The target is the Activator of Hsp90 ATPase homologue 1/2-like C-terminal domain-containing protein from Nocardia.

Target sequence: MATTRIGTHINAPRSTVYRLLLDGDAVGAWMVPDGMTSEVHRFEPVEGGSFSITITYDASTDAGDTDLQHDAYFGTFRSLVPDEQVVEVLEFVTVRPEMTGAQSVTFTLTDVDGGTLLDVLHEGVPPGLGLADNEGTWQIALTKLASLAERGTID

Starting minibinder sequence: RRALLEQLIRLLDFFPDPEEFLIHLEIALDEAIELFDPEEVDEAMDAVLEEFRESPNYSPEDYEKLEALLRRMRRKLR

Predicted complex (target, then binder):
């Protein structure tokens, strides 16, 4: 199992970033790869609450009558510290041995000159994920989160 | 075999809502069809159906949906 750590600076208060980490509609928007869509089946942002998300490939190719391709993950909120930290435990919906197992993601928020330093620690990264690919996926997701947070500050 | 069945049955624990269970079961079975011998997948589907029958709080409509899903998946096995 591997670990990925990514940090980003967001020009928004910690309260704005924290709310977006715990807003199911927002999570469906910022934690989705480009060209894909998400469906949030459950999102209960309380300690011990659960979440369940399916990501659908916007694929128009595949042969036969096979339709959309789906990936899914689910988990629980292990710890919620308002405006400071979110800890999630999650797994992929998969039968691939190299992709199974519990993962944890720790979001840590720190004040920096009127903005937020967001640190993401992803532990238990399955061996089937490439480390560079996982890091790149997180960088894309965090760019989207920052964009949402910075726009929400104007509203 | 047993590893496949164990992964599929865990979905019942994580998705007690039958509609969510069926969505995620289809995702897992689509992978299984690509990765496991057809006989192993077929046996796992029979075992899931039996486990579903033994679970409380599922309606006849839920059971019909599961059967329909499994028929679709079996056509993919050929």
């Amino acid at each position: 199992m591997a670990t990925t750590r990514i940090g980003t600076h967001i020009n928004a208060p910690r309260s704005t970033v924290y709310r977006l980490l715990l807003d199911g509609d927002a999570v469906g928007a910022w934690m989705v790869p480009d060209g894909m869509t998400s469906e949030v089946h459950r999102f209960e942002p309380v300690e011990g609450g659960s979440f369940s998300i399916t990501i659908t490939y916007d694929a128009s190719t595949d042969a036969g009558d096979t339709d959309l391709q789906h990936d899914a993950y689910f988990g629980t909120f292990r710890s919620l510290v308002p405006d400071e930290q979110v800890v999630e435990v999650l797994e992929f919906v998969t039968v691939r041995p190299e992709m199974t197992g519990a993962q944890s993601v720790t979001f840590t928020l720190t004040d920096v000159d009127g903005g937020t330093l967001l640190d993401v620690l992803h532990e238990g990264v399955p061996p089937g994920l490439g480390l560079a690919d996982n890091e790149g996926t997180w960088q894309i997701a965090l760019t989207k989160l920052a964009s949402l947070a910075e726009r929400g500050t104007i509203d | 075999r047993r590893a496949l069945l164990e992964q599929l049955i865990r979905l019942l624990d994580f998705f007690p809502d039958p509609e969510e269970f069926l969505i995620h079961l289809e995702i897992a079975l689509d992978e299984a069809i690509e990765l496991f011998d057809p006989e192993e997948v077929d046996e796992a589907m029979d075992a899931v159906l039996e486990e579903f029958r033994e679970s409380p709080n599922y309606s006849p409509e839920d059971y019909e949906k599961l059967e329909a899903l499994l028929r679709r998946m079996r056509r993919k096995l050929r």

Every structure and every effect on binding described here was computed, not measured in an experiment.

The first mutant was H24F/L35Y/S55D. In the binder's second helix, His24 hydrogen-bonded to target Ser52 and touched Val93, while Leu35 rested against target Arg96; Ser55 lay in a loop off the interface. The modelled interface improved, and this mutant became the incumbent, the design to beat. Phe24 gave up the hydrogen bond but spread across target His41, Ser52, Ile53, Thr54, Ala72 and Val93. Tyr35 stayed against Arg96, and Asp55 made no lasting contact. Broader packing may have helped, but no single edit could be credited.

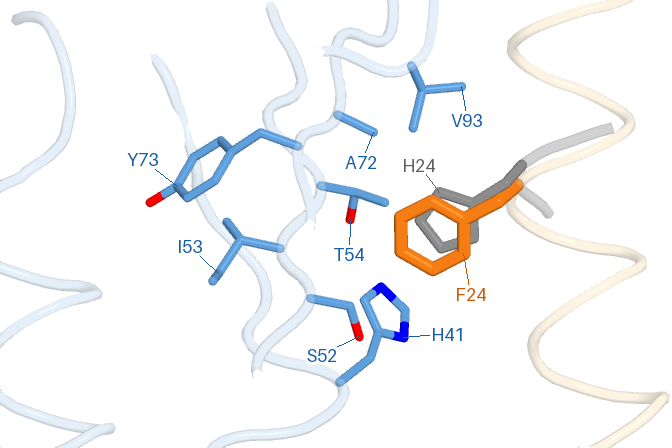
H24F is shown with target His41, Ser52, Thr54, Ala72 and Val93, with the old side chain gray, the new one orange and target residues blue. Throughout, dashed lines are the polar contacts of just the one model drawn; the description keeps to bonds found in a majority of the models.

Q7N/L11D altered the first helix, where Gln7 touched target Val95 and Thr100, and Leu11 lay against target Phe74 and Val93. The pair was predicted to destabilize the complex. The shorter Asn7 lost its hold, and Asp11 traded nonpolar packing for a position near target Glu91, where like charges probably repelled.

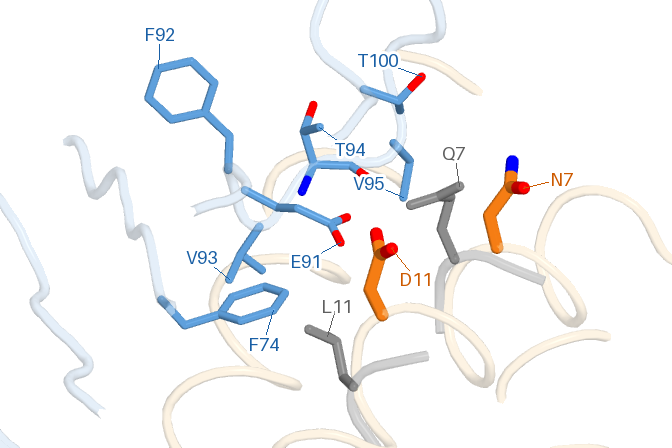
Q7N and L11D are shown with target Phe74, Glu91, Val93, Val95 and Thr100.

R10E reversed the charge of a first-helix residue that formed a salt bridge with target Glu91. The modelled interface deteriorated. Glu10 found no steady partner, suggesting that the pairing of opposite charges had been useful.

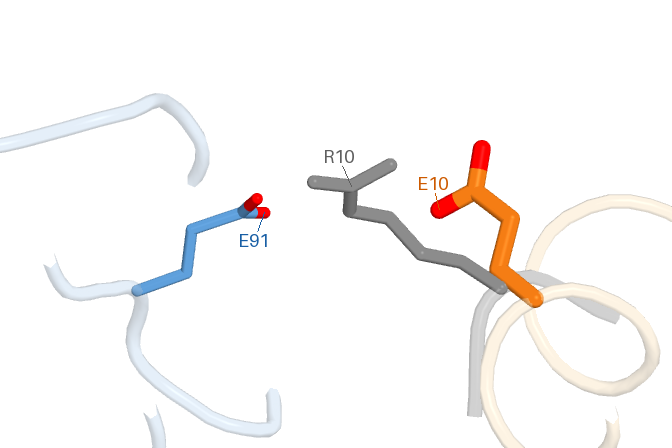
R10E is shown with target Glu91.

A32L enlarged a second-helix residue that sat against target Val95. The predicted destabilization was large. Leu32 still touched Val95, so the contacts alone did not explain the loss; the space may simply have been too tight for leucine.

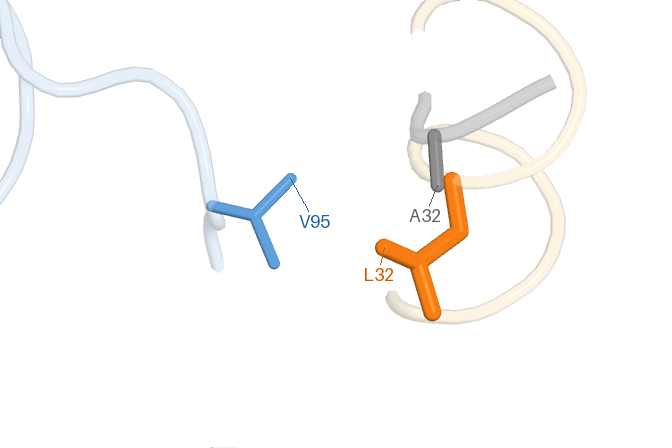
A32L is shown with target Val95.

Q7M/F36Y changed Gln7, which touched target Val95 and Thr100, and Phe36, a loop residue that also leaned on Val95. Together the edits were predicted to stabilize the complex, and both passed into the new incumbent. Met7 lay along target Val93, Thr94 and Val95, while Tyr36 kept its packing and added a hydrogen bond to the Val95 backbone. A flexible nonpolar chain plausibly suited the valines, and a hydroxyl the backbone, although their contributions were not separated.

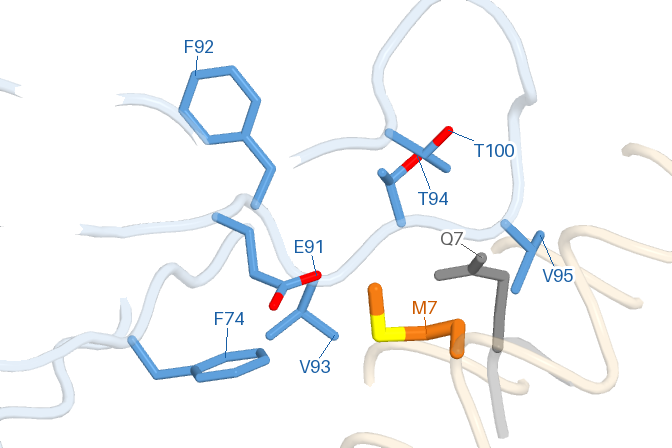
Q7M is shown with target Val93, Thr94, Val95 and Thr100.

L4I/F24H/Y35L combined two reversions with an edit to Leu4, a first-helix neighbor of target Val95. Phe24 covered the target strands around Ser52 and Ala72, and Tyr35 at this stage touched target Arg96 and Pro97 and hydrogen-bonded to Glu98. The modelled interface deteriorated. Ile4 still met Val95, His24 retreated to Ser52 and Val93, and Leu35 retained only Arg96. Either the lost contacts or the altered branching at position 4 could have been responsible.

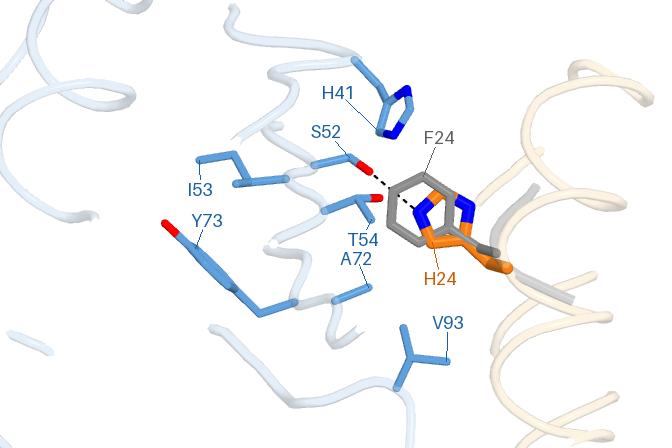
F24H is shown with target His41, Ser52, Thr54, Ala72 and Val93.

L11F/F15W/F24I rearranged the nonpolar side chains facing the target strands. Leu11 touched target Phe74 and Val93, the loop residue Phe15 touched target Ser52 and Phe74, and Phe24 reached from target His41 to Val93. A marked deterioration of the modelled interface followed. Trp15 kept the same partners, but Phe11 and Ile24 met only Val93, and binder Met7 and Phe14 also lost contacts. Shape apparently mattered as well as hydrophobicity.

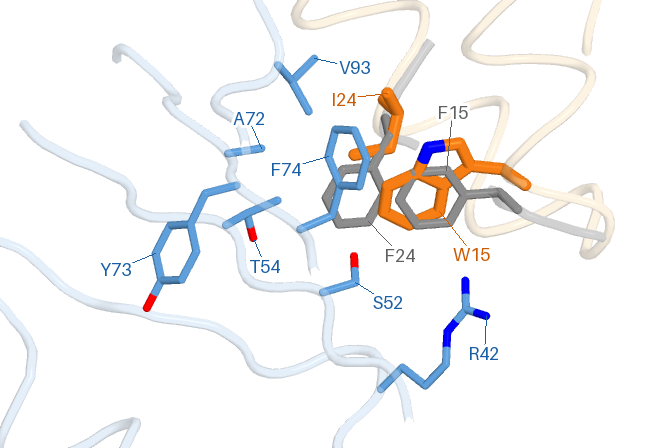
F24I and F15W are shown with target Ser52, Thr54, Ala72, Phe74 and Val93.

R10G/F15Y/E31K replaced Arg10, the partner of target Glu91; Phe15, beside target Ser52 and Phe74; and Glu31 in the second helix. Glu31 lay along target residues Thr94 to Arg96, hydrogen-bonding to Thr94 and the Val95 backbone. This mutant was predicted to destabilize the complex severely. Gly10 made no contact, Tyr15 gained a hydrogen bond to Ser52, and Lys31 turned to target Asp71 and the His70 backbone. The new polar pairings seemingly could not replace the old ones, and glycine may also have weakened the helix.

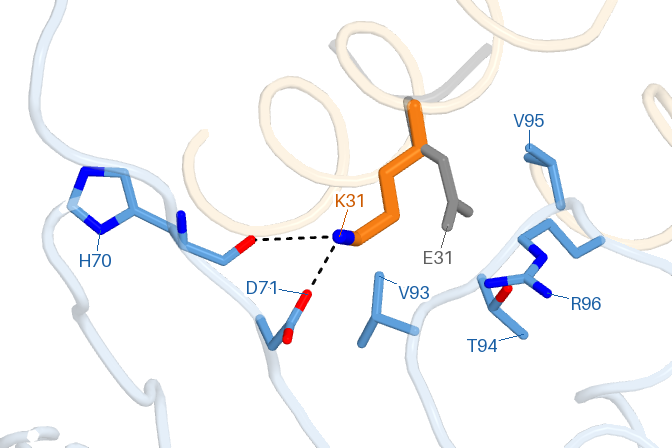
E31K is shown with target His70, Asp71, Thr94, Val95 and Arg96.

E67K reversed a charge in the fourth helix, where Glu67 had no steady target partner. The modelled interface was essentially unchanged, and the edit was not kept. Lys67 likewise made no contact, probably lying too far away for its charge to matter.

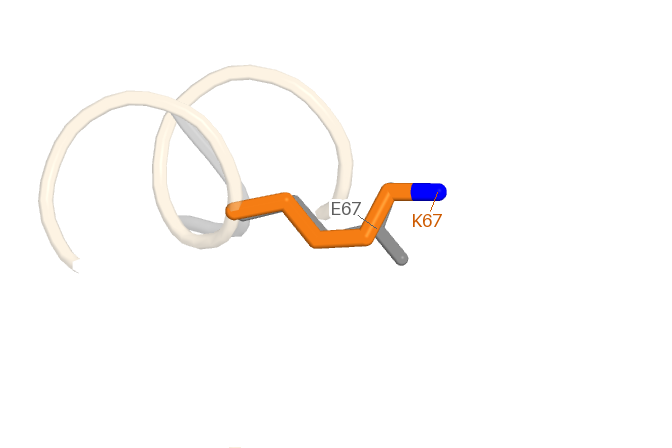
E67K is shown with no target residue close enough to draw.

R2S shortened a residue near the binder's amino terminus that had no steady target partner. The modelled interface improved, making this mutant the incumbent. Ser2 did not engage the target either, so the contacts left the gain unexplained.

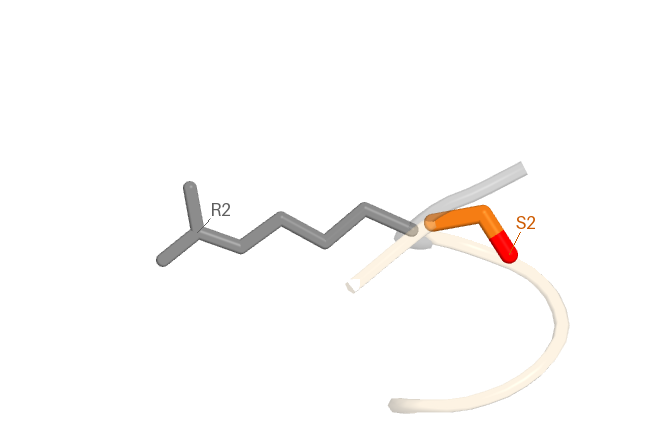
R2S is shown with no target residue close enough to draw.

A3L/E20T/I23S touched both of the first two helices. Ala3 lay against target Pro97, Glu20 formed a salt bridge with target Arg42, and Ile23 rested on target His41. The combination was predicted to destabilize the complex. Leu3 reached target Thr100 as well as Pro97, but Thr20 only grazed His41 and Ser23 lost contact. The losses along the second helix probably outweighed any gain at position 3.

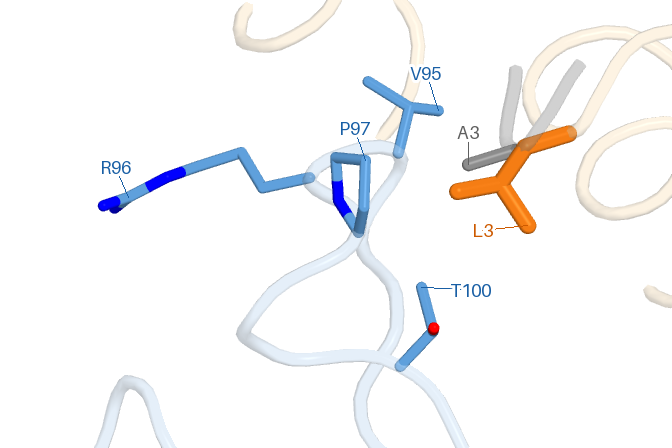
A3L is shown with target Val95, Arg96, Pro97 and Thr100.

F14L removed a first-helix ring that lay across target Ser50, Phe74 and Gly75. The modelled interface deteriorated. Leu14 held only Phe74, and binder Ala3 and Met7 lost contacts too. A flat ring probably covered this stretch of strand better than a smaller, branched side chain.

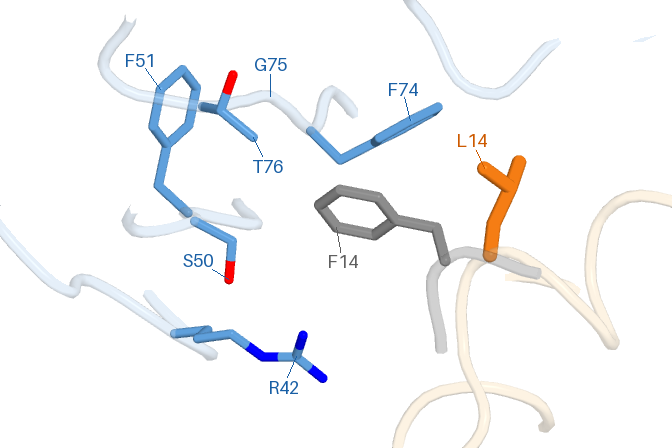
F14L is shown with target Ser50, Phe74 and Gly75.

F24N put a small polar residue in place of the ring spanning target His41, Ser52, Ile53, Thr54, Ala72 and Val93. Predicted stability hardly moved, and the incumbent kept Phe24. Asn24 touched only Val93, so the contacts did not account for this tolerance. The ring's broad footprint was apparently dispensable, which cautioned against attributing the earlier multiple-edit outcomes to it.

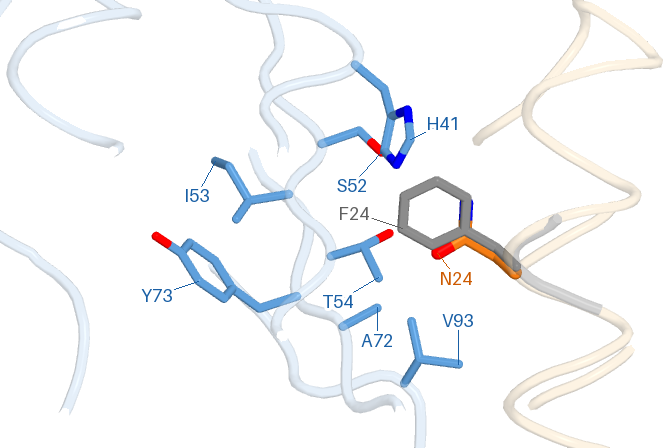
F24N is shown with target His41, Ser52, Thr54, Ala72 and Val93.

R10Y/E20N/A32L replaced Arg10 and Glu20, which formed salt bridges with target Glu91 and Arg42, respectively, along with Ala32 beside target Val95. The modelled interface deteriorated sharply. Tyr10 touched target Phe74 and hydrogen-bonded to Glu91, while Asn20 merely brushed target His41, Arg42 and Ser52; binder Asp17 took over the pairing with Arg42. Leu32 remained against Val95. Because A32L alone had carried a large predicted penalty, it may have explained much of this result.

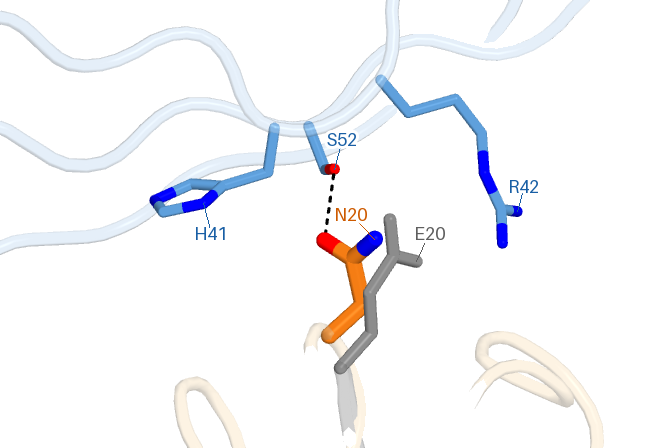
E20N is shown with target His41, Arg42 and Ser52.

Y35L/A47E changed Tyr35, which rested against target Arg96, and Ala47, a third-helix residue off the interface. The pair was predicted neither to stabilize nor to destabilize the complex appreciably, and was not retained. Leu35 preserved the Arg96 contact and Glu47 made none, suggesting that either bulky side chain served at position 35.

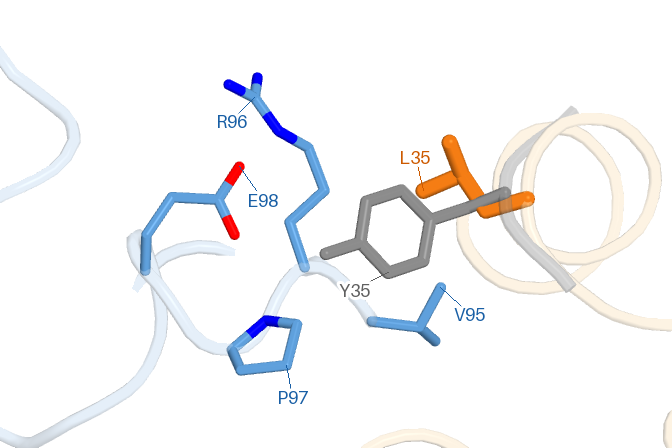
Y35L is shown with target Val95, Arg96, Pro97 and Glu98.

L11V/F15Y edited Leu11, against target Phe74 and Val93, and Phe15, against target Ser52 and Phe74. The model predicted a strong destabilization. Tyr15 kept the same neighbors, but Val11 no longer reached the target. A gap left by the shorter side chain was a plausible cause, though the added hydroxyl at position 15 could not be excluded.

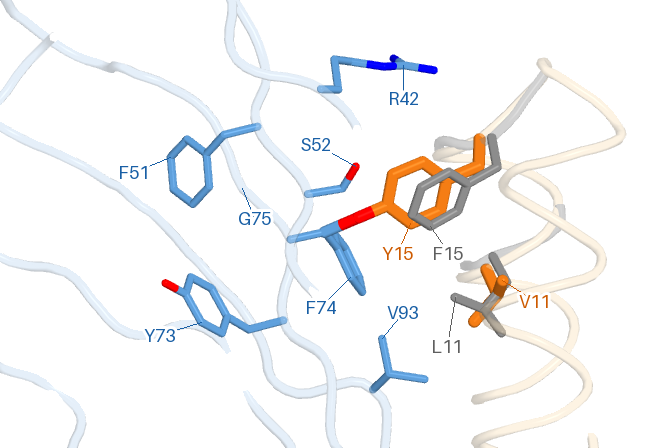
F15Y and L11V are shown with target Ser52, Phe74 and Val93.

The best design overall was therefore the incumbent established by R2S, carrying R2S/Q7M/H24F/L35Y/F36Y/S55D. Its modelled interface was greatly improved over that of the starting design and was predicted with confidence.

Final sequence: RSALLEMLIRLLDFFPDPEEFLIFLEIALDEAIEYYDPEEVDEAMDAVLEEFREDPNYSPEDYEKLEALLRRMRRKLR

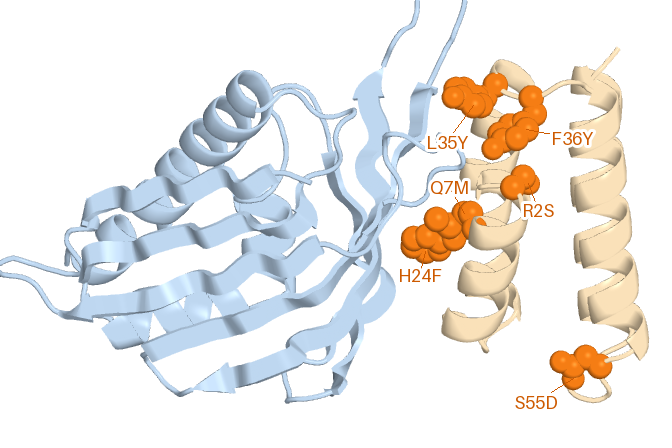
The final complex is shown with the target pale blue, the binder pale orange and the side chains that differ from the start as orange spheres.

The predictions favored a binder that covered target Phe74, Val93 and Val95 with closely fitted, largely nonpolar side chains. Single edits gave the clearest support for an aromatic ring at binder position 14, a small residue at 32 and a positive charge at 10, opposite target Glu91. Combined edits supported Met7 and Tyr36 around target Val95, Leu11 and Phe15 against target Phe74, and Ile23 against target His41. They also favored keeping Glu20 for target Arg42 and Glu31 for hydrogen bonds to target Thr94 and the Val95 backbone. Position 24 accepted phenylalanine or asparagine, position 35 appeared to accept tyrosine or leucine, and Ser2 was preferred to arginine without an evident reason.

The predictions argued against acidic residues near target Glu91, extra bulk at binder position 32, a smaller side chain at 14, and combinations that reshaped positions 11 and 15 or shortened 20 and 23.